# Nanobody against a lipocalin-like protein from Flavobacteriaceae: substitution notes

## Target and starting point

The target was a lipocalin-like domain-containing protein from Flavobacteriaceae, possibly one domain of a longer chain. Lipocalins are typically β-barrels, many of which carry small hydrophobic molecules.

Target sequence: MNSKRQILKLSLLISMFSLFTACSSDDSKTQNNINYETKILGTWNLISHISSNSITETRTTIVEIGSDYNYTIEFTNNPKFINTNGNYNVNIKETNNQNQTINFNEVINSNANQQEGFHIGEWSINNGKLITRVYDIEPNEPGSYELTTEIVELTDNRLVLKTNNSASSSNNYTVTGNTTLIYER

The binder was a nanobody, a single antibody domain that contacts its target mainly through three loops, CDR1 to CDR3.

Starting binder sequence: QVQLQESGGGLVQAGGSLRLSCAASGRTKSIYEMGWFRQAPGKEREFVATVRRRSGSIVYADFVKGRFTLSRDNAKNMVYLQMNSLKPEDTAVYYCGALVPKGPGSFGNLKTYWGQGTQVTVSS

The two are predicted to dock like this:
Amino acid sequence: MNSKRQILKLSLLISMFSLFTACSSDDSKTQNNINYETKILGTWNLISHISSNSITETRTTIVEIGSDYNYTIEFTNNPKFINTNGNYNVNIKETNNQNQTINFNEVINSNANQQEGFHIGEWSINNGKLITRVYDIEPNEPGSYELTTEIVELTDNRLVLKTNNSASSSNNYTVTGNTTLIYER
Amino acid sequence: QVQLQESGGGLVQAGGSLRLSCAASGRTKSIYEMGWFRQAPGKEREFVATVRRRSGSIVYADFVKGRFTLSRDNAKNMVYLQMNSLKPEDTAVYYCGALVPKGPGSFGNLKTYWGQGTQVTVSS
């Protein structure tokens, strides 16, 4: 409560002269982002990874189901980074254009030397959505990549994140679907 | 990051054959799917054939009708397209494409990498 008011004092004093007569809804959105930025902080235990996707061009469906969760995600402040730790399994079921299902498994494994998982990198909250960004330092792949994720639920002990994968399609590879991650603490 | 290099294009008479090759380098173990697309002048790029790296599942476009065969050499990170019974309608630039997750466990968060293409011209 007091830290929220102090942050508003510092950030809003500089910009208050230009915004008071224009729009009150901008203040409401700023307040909601600060609330989410406070509540999301700390460490969360992954309890569910479910993804369902389709590739139109190949008539393929892909379902991902997590299991054996021993995996955490931490949102830090100053700086706003994501730290992941531990592991879990993901079963991947592909159904091809002949309705045959093929199964295989992946292991997501994070430690101090390697961060793995759907959400990694820097984070911020904008318009009530979680933004995560990874700055790629590899040669020949300049810049960063960014993921926008819906915060479906955020309480003191439950975090539900849903990403619409349709926005990630590229030229003549049309992916549609969603990935939903559920965390508790 | 993944780099893709095509080879094997050229000029061939109708009914002839060509074999295209695509070599992948870089983060190749992260490739989810790899294959071939083509683009004729004035047309959109269209799917030809792809393979899922882990499952080995292969999907062909309907127009292929058994004339093209996709194969791979995972040890060399190579994908091949054997094109038989070629028709003038197969004339296009053929592109190798790869779907790569942006990070581990990030299916659905994919990036597509393209080669520069190889010209296939089928004369009548």

Residues are numbered sequentially along each chain shown, not by an antibody scheme. Structures and binding outcomes alike were computed; nothing here was measured.

The modelled site lay mostly on β-strands, with helical and loop residues at its edges. It mixed acidic residues (E57, E64, E94, E106, E141) with greasy or aromatic ones (I62, F104, F118, Y173, V175). In the starting model, binder CDR2 arginines R52 and R54 formed salt bridges with target E94 and E106. In CDR3, binder F107 lay against target N53, I62 and E64, L99 against Y173, and L110 against V175.

Each variant below was compared with the template, meaning the best design up to that point. A variant replaced the template only if it was predicted to bind better.

## K102L/F107V

Per the run, K102L/F107V appeared to be neutral for predicted binding, so the template stayed. Both substitutions were in CDR3. K102 had only grazed target Y145 and E146, while L102 rested on both. F107 had covered N53, I62 and E64, but V107 kept only E64. The greasy contact gained at one position may have offset the aromatic surface lost at the other.

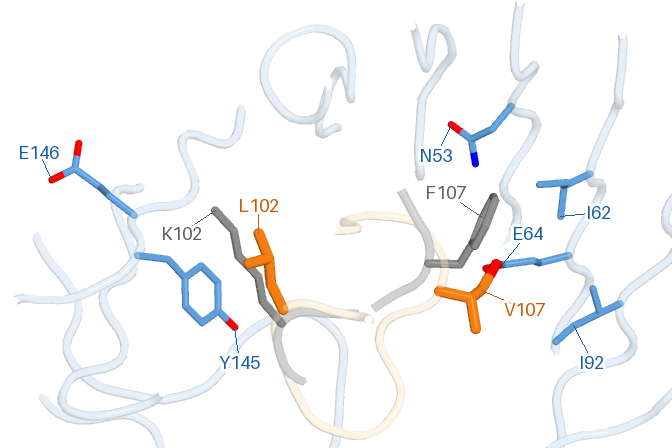
Close-up of K102L and F107V, with old side chains gray, new ones orange, and target residues including I62, E64, Y145 and E146 blue. Throughout, dashed lines are the polar contacts of just the one model drawn; the text counts only contacts that most of the models share.

## P104K

P104K probably made no difference to predicted binding, and the template was kept. P104, in CDR3, had sat near target G117 with little contact. K104 lay against E116, and neighboring S106 now touched F118. Lysine's positive charge suits an acidic neighbor, but this contact was perhaps too marginal to matter.

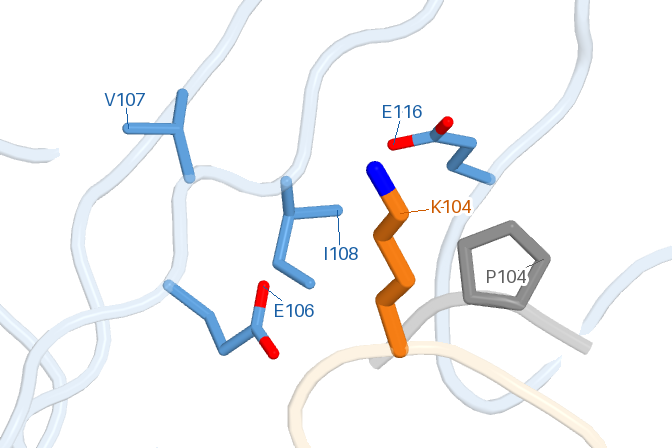
Close-up of P104K with target residues E106, V107, I108 and E116.

## V59H/L99Y

Under V59H/L99Y, predicted affinity for the target went down, and the template was retained. V59, in CDR2, had packed against target N97, and L99, in CDR3, against Y173. Neither new side chain was placed reliably in the model, so the contacts cannot explain the loss or divide it between the two substitutions.

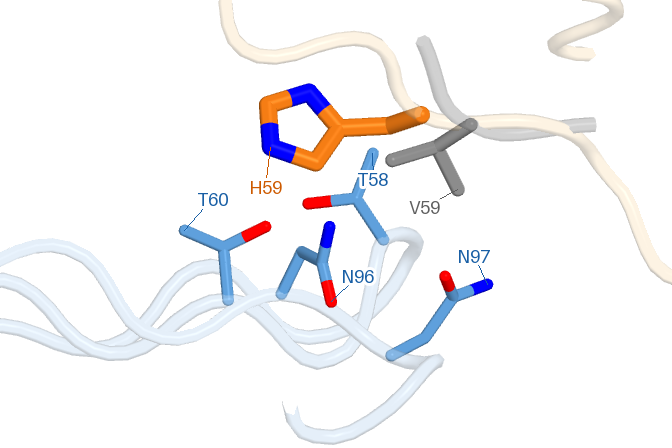
Close-up of V59H with target residues T58, T60, N96 and N97.

## Y113M

The Y113M variant was predicted to bind about as strongly as the template, which did not change. Y113, in CDR3, had no steady target contact, and neither did M113. The binder nevertheless shifted: S57 gained an H-bond to target N96 and F107 moved onto E106 and I108, while S55 lost its H-bond to E94 and F107 left I62. A side chain that does not touch the target would be expected to matter little.

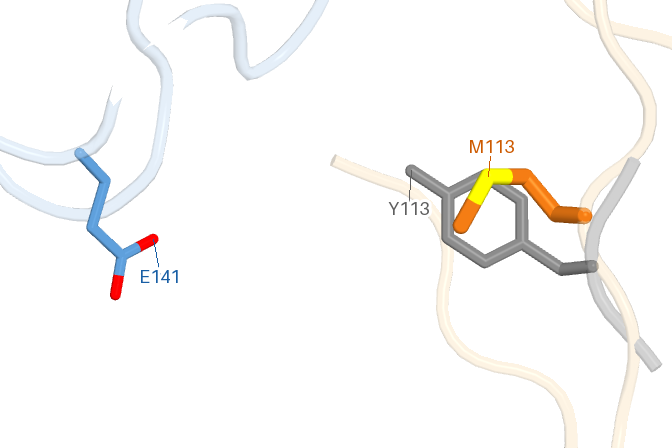
Close-up of Y113M with target residue E141.

## R54I

Per the run, R54I appeared to be neutral for predicted binding, leaving the template in place. R54, in CDR2, had packed on target F104 and E106 and formed a salt bridge with E106. I54 kept only the F104 contact. Isoleucine's greasy fit to the phenylalanine may have compensated for the lost charge pair.

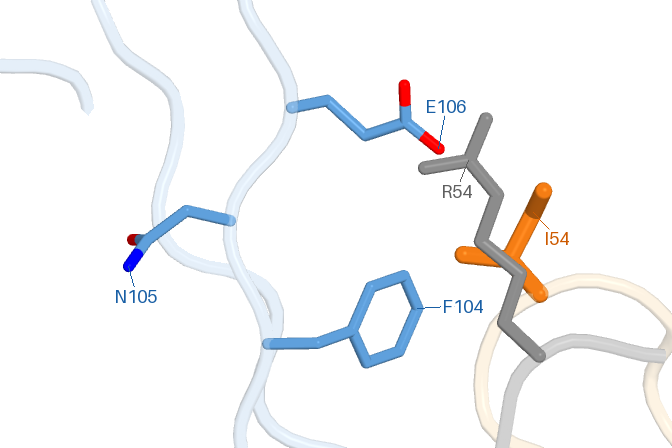
Close-up of R54I with target residues F104, N105 and E106.

## R52F

R52F was predicted to improve binding, and this variant became the new template. R52, in CDR2, had packed on target E94 and paired with its charge. F52 gave up the salt bridge but covered I55 and T60 as well as E94. Nearby, T50 gained an H-bond to Y173 as E33 lost one. The broad aromatic ring probably suited this mixed surface better than a single charge pair did.

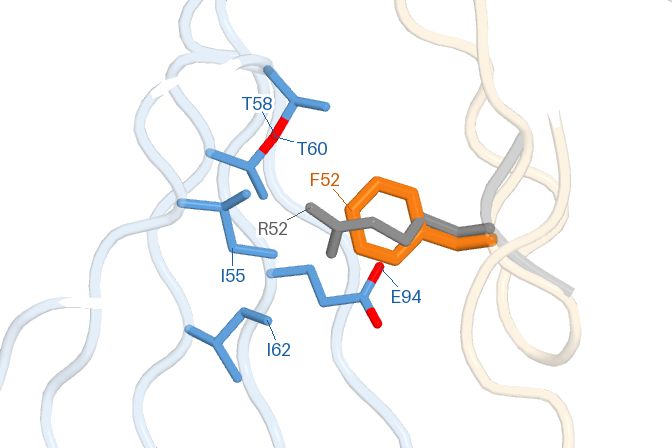
Close-up of R52F with target residues I55, T58, T60, I62 and E94.

## Y32L

Under Y32L, predicted affinity for the target held steady, and the template carried on unchanged. Y32, in CDR1, had packed on target I62 and H-bonded to E94. L32 merely grazed I62 and, having no hydroxyl, could not replace the H-bond. F37 also left E57, but a new backbone-to-backbone H-bond between G105 and target F118 may have made up the difference.

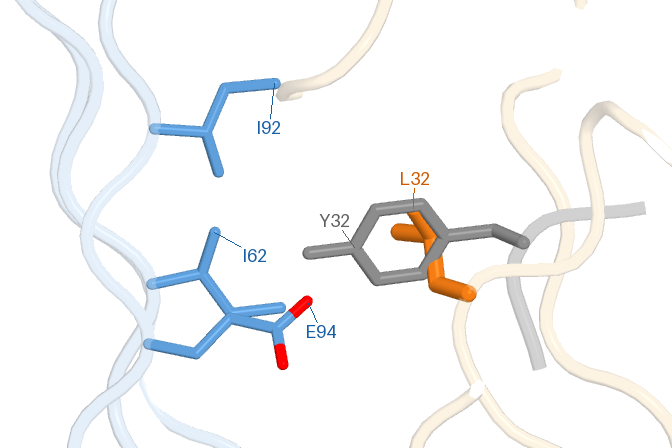
Close-up of Y32L with target residues I62, I92 and E94.

## F52L/G108A

The F52L/G108A variant was predicted to bind less strongly, so the template stood. In CDR2, F52 had covered target I55, T60 and E94; L52 kept only E94. In CDR3, G108 had been close to F118 and N165, and A108 settled on F118. The binder shifted, bringing R27 to E138 and L110 into backbone H-bonds with S168, while F37 and F47 left E57. Loss of the aromatic ring at 52 is a plausible cause, but the pair does not isolate it.

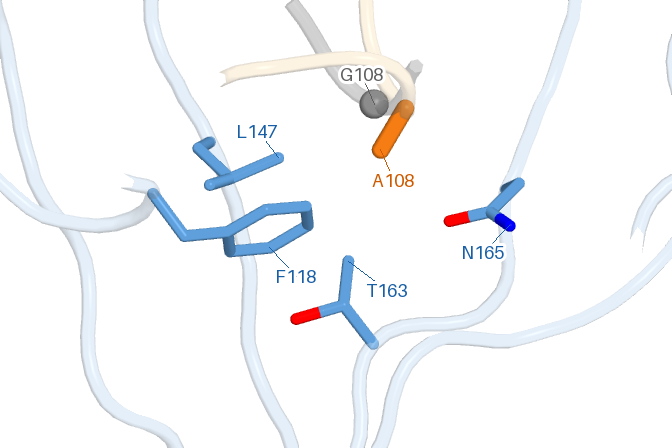
Close-up of G108A with target residues F118, L147, T163 and N165.

## G105F/T112Y

Per the run, G105F/T112Y appeared to compromise predicted binding, and the template was not replaced. Both positions were in CDR3. G105 had only brushed target F118, whereas F105 lay on E116. T112 had been near N172 and Y173, and Y112 packed more firmly on Y173. T50 lost its H-bond to Y173. A bulky, greasy ring gains little from a charged glutamate, though either substitution could have been responsible.

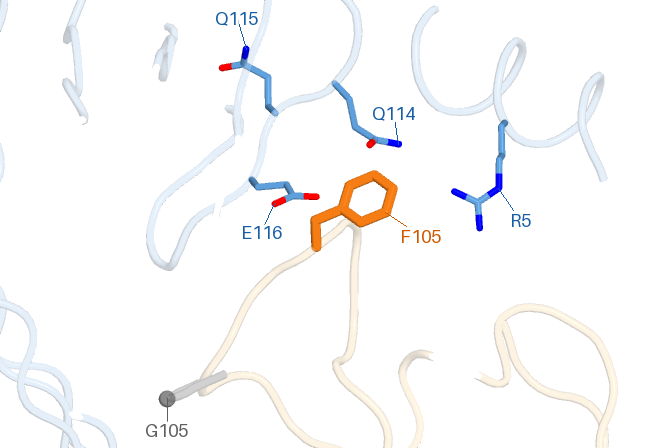
Close-up of G105F, with the old binder laid onto the new pose and target residues R5, Q114, Q115 and E116.

## S57R/L99I

S57R/L99I was predicted to impair binding, and the template was kept. S57, in CDR2, had brushed target N96 and I102; R57 packed on N96 and H-bonded to T60. In CDR3, I99 stayed on Y173, as L99 had. These contacts do not explain the loss, and the two substitutions cannot be told apart.

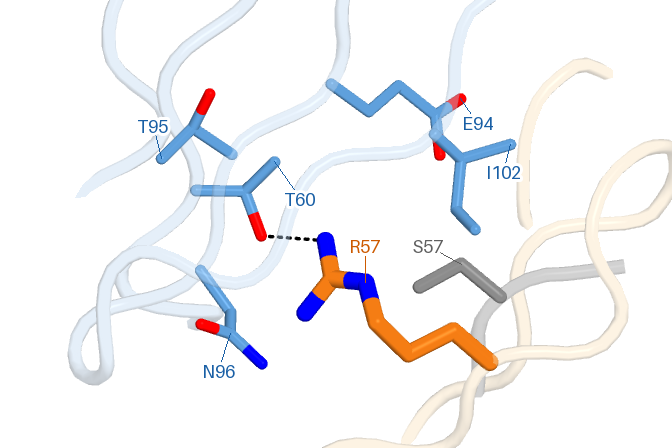
Close-up of S57R with target residues T60, E94, T95, N96 and I102.

## F107L

Under F107L, predicted affinity for the target held steady, with no change of template. In this template F107, in CDR3, only grazed target E64; L107 packed on I62. Backbone H-bonds appeared from Y60 to N97 and from K102 to Y145, while T50 lost its H-bond to Y173. The greasy leucine suited I62, but its small contact may have been too little to raise predicted binding.

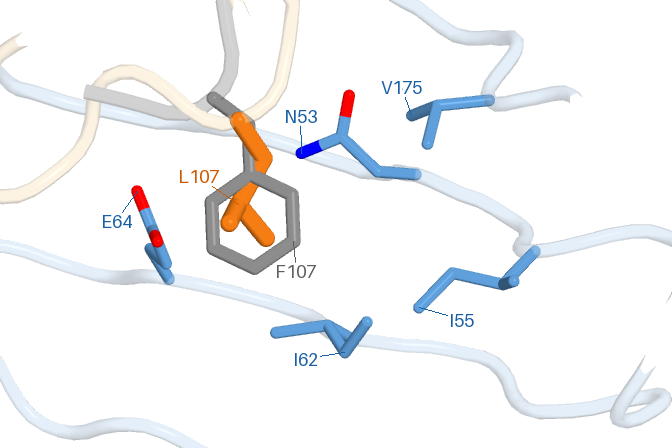
Close-up of F107L with target residues N53, I55, I62, E64 and V175.

## G105V

The G105V variant was predicted to bind about as strongly as the template, which therefore remained. G105, in CDR3, had barely met target F118. V105 reached E64, V90, I92, E106 and I108, and R27 moved onto E138 as the binder shifted. Y32 left I62, and T50 lost its H-bond to Y173. Those losses may have cancelled the new greasy contacts.

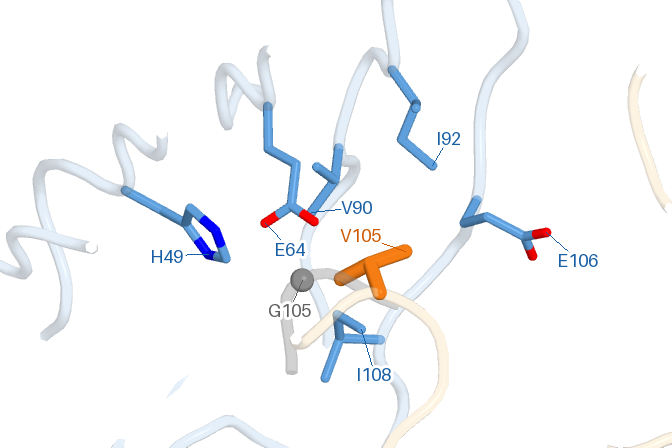
Close-up of G105V with target residues H49, E64, V90, I92, E106 and I108.

## F52V

Per the run, F52V appeared to compromise predicted binding, so the template was unchanged. F52 had covered target I55, T60 and E94 from CDR2, while V52 only skimmed E94. Valine was probably too small to cover this patch. Here the substitution stood alone, so the predicted loss belongs to position 52.

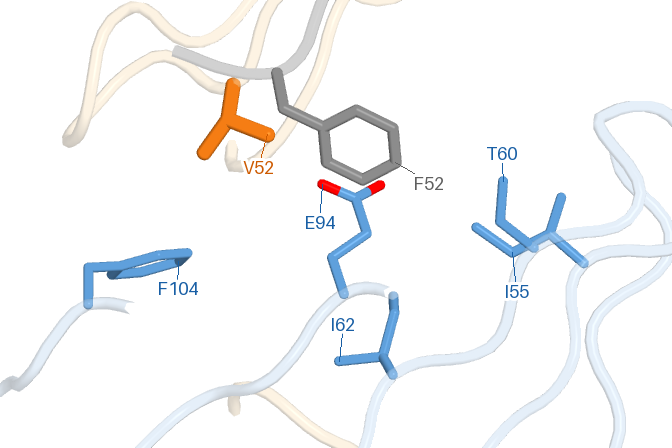
Close-up of F52V with target residues I55, T60, I62, E94 and F104.

## S106R

S106R probably made no difference to predicted binding, and the template continued. S106, in CDR3, had been near target G117 and F118; R106 came near only I108. Y60 gained a backbone H-bond to N97, while T50 lost its H-bond to Y173. The arginine's charge found no acidic partner, which may be why its extra length brought no benefit.

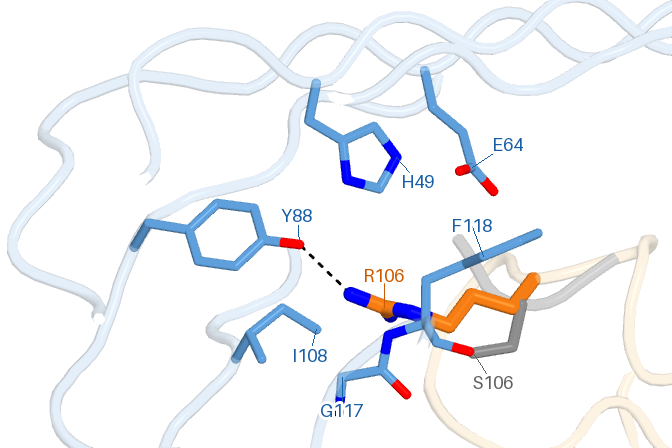
Close-up of S106R with target residues H49, E64, Y88, I108, G117 and F118.

## F107I

Under F107I, predicted affinity for the target held steady, and the template was retained. F107 had only grazed target E64 from CDR3, but I107 packed on E64, E106 and I108. H-bonds appeared from E33 to Y173, from E44 to N172 and from the Y60 backbone to N97. T50 lost its H-bond to Y173, and V59 left T58. The contacts do not explain why so many gains brought no predicted benefit.

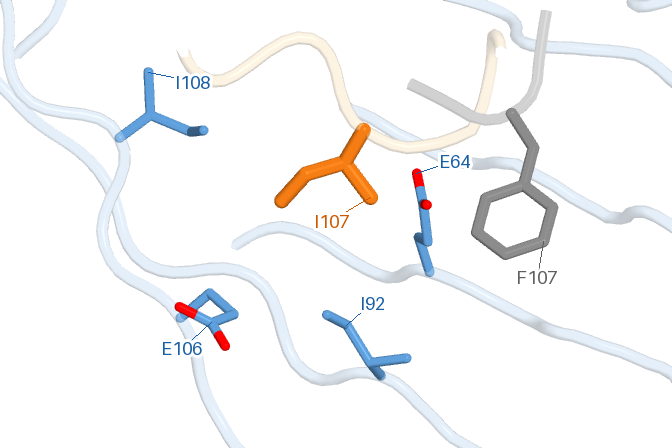
Close-up of F107I, with the old binder laid onto the new pose and target residues E64, I92, E106 and I108.

## F107W/L110A

The F107W/L110A variant was predicted to bind more strongly and became the new template. Both substitutions were in CDR3. F107 had only grazed target E64; W107 packed on N53, I62, N165 and V175 and H-bonded to E64. L110 had packed on V175, but A110 had no steady contact. G105 gained a backbone H-bond to T179, Y60 one to N97, and N109 reached Y145, while T50 lost its H-bond to Y173. Tryptophan's large ring and polar NH probably suited this mixed patch, although L110A's share is unknown.

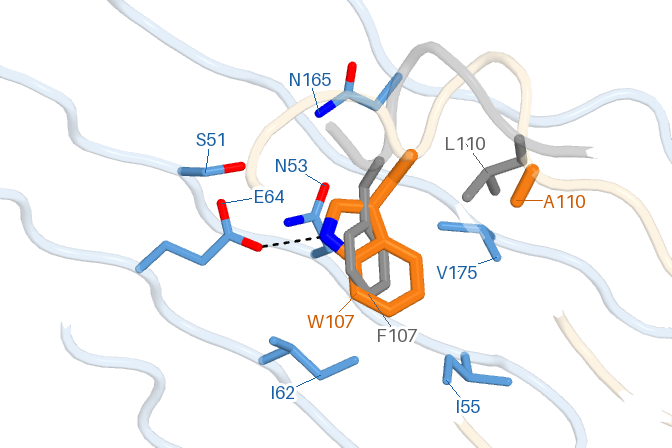
Close-up of F107W and L110A with target residues S51, N53, I55, I62, E64, N165 and V175.

## S106N

Per the run, S106N appeared to boost predicted binding, and this variant became the template. In CDR3, N106 packed on target F118, as S106 had. G105 gained a backbone H-bond to N165, but W107 left V175 and W114 lost an H-bond to the backbone of N171. The new backbone H-bond may have helped, but the contacts do not clearly explain the gain.

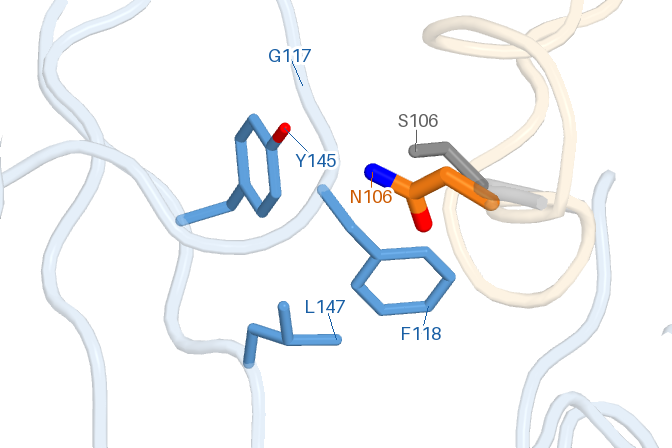
Close-up of S106N with target residues G117, F118, Y145 and L147.

## Final design

The S106N variant was the overall best, carrying R52F, S106N, F107W and L110A. It was predicted to bind far better than the starting design, with moderate confidence in its modelled interface.

Final binder sequence: QVQLQESGGGLVQAGGSLRLSCAASGRTKSIYEMGWFRQAPGKEREFVATVFRRSGSIVYADFVKGRFTLSRDNAKNMVYLQMNSLKPEDTAVYYCGALVPKGPGNWGNAKTYWGQGTQVTVSS

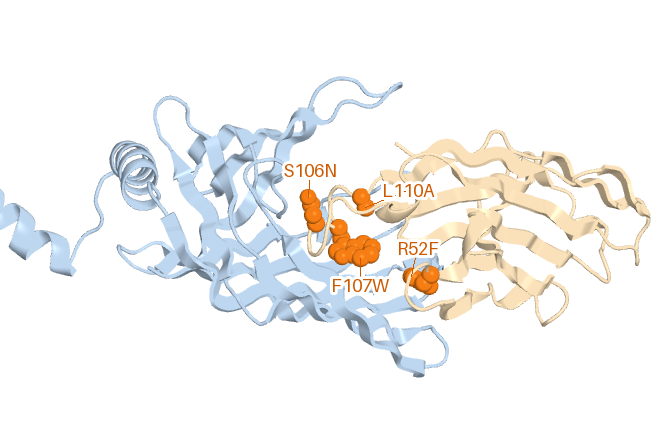
The whole final complex, with the target pale blue, the binder pale orange, and the side chains that differ from the start shown as orange spheres.

## What this target wants from a binder

The predictions favor a broad aromatic side chain at binder position 52, over target T60 and E94. Phenylalanine was preferred to the original arginine; valine alone was predicted to be worse, as was leucine alongside G108A.

At 107, they favor tryptophan, which in the final model met N53, I62 and N165 and H-bonded to E64. Valine, leucine and isoleucine brought no predicted gain there, though valine was tried with K102L. Tryptophan was tried only with L110A, so the pair is best kept together. At 106, small, polar asparagine was favored, while arginine was neutral in an earlier template.

Keeping leucine at 99, against Y173, is the cautious choice, since both variants that changed it were predicted to be worse, each with a second substitution. Glycine at 105 also looks worth keeping: its backbone H-bonded to E64, N165 and T179 in the final model. Valine there was neutral, and phenylalanine came with a predicted loss when paired with T112Y.

Positive charge has natural partners on this acidic surface. In the final model, K102 paired with D136, R54 with E106 and K111 with E141. Such pairs should not be overvalued, because R54I was predicted to be neutral and R52F to be favorable despite losing one. Positions 32, 54, 104 and 113 each tolerated the single substitution tried. The main things to avoid are a small side chain at 52, a bulky ring at 105, and the assumption that more contacts always mean tighter predicted binding.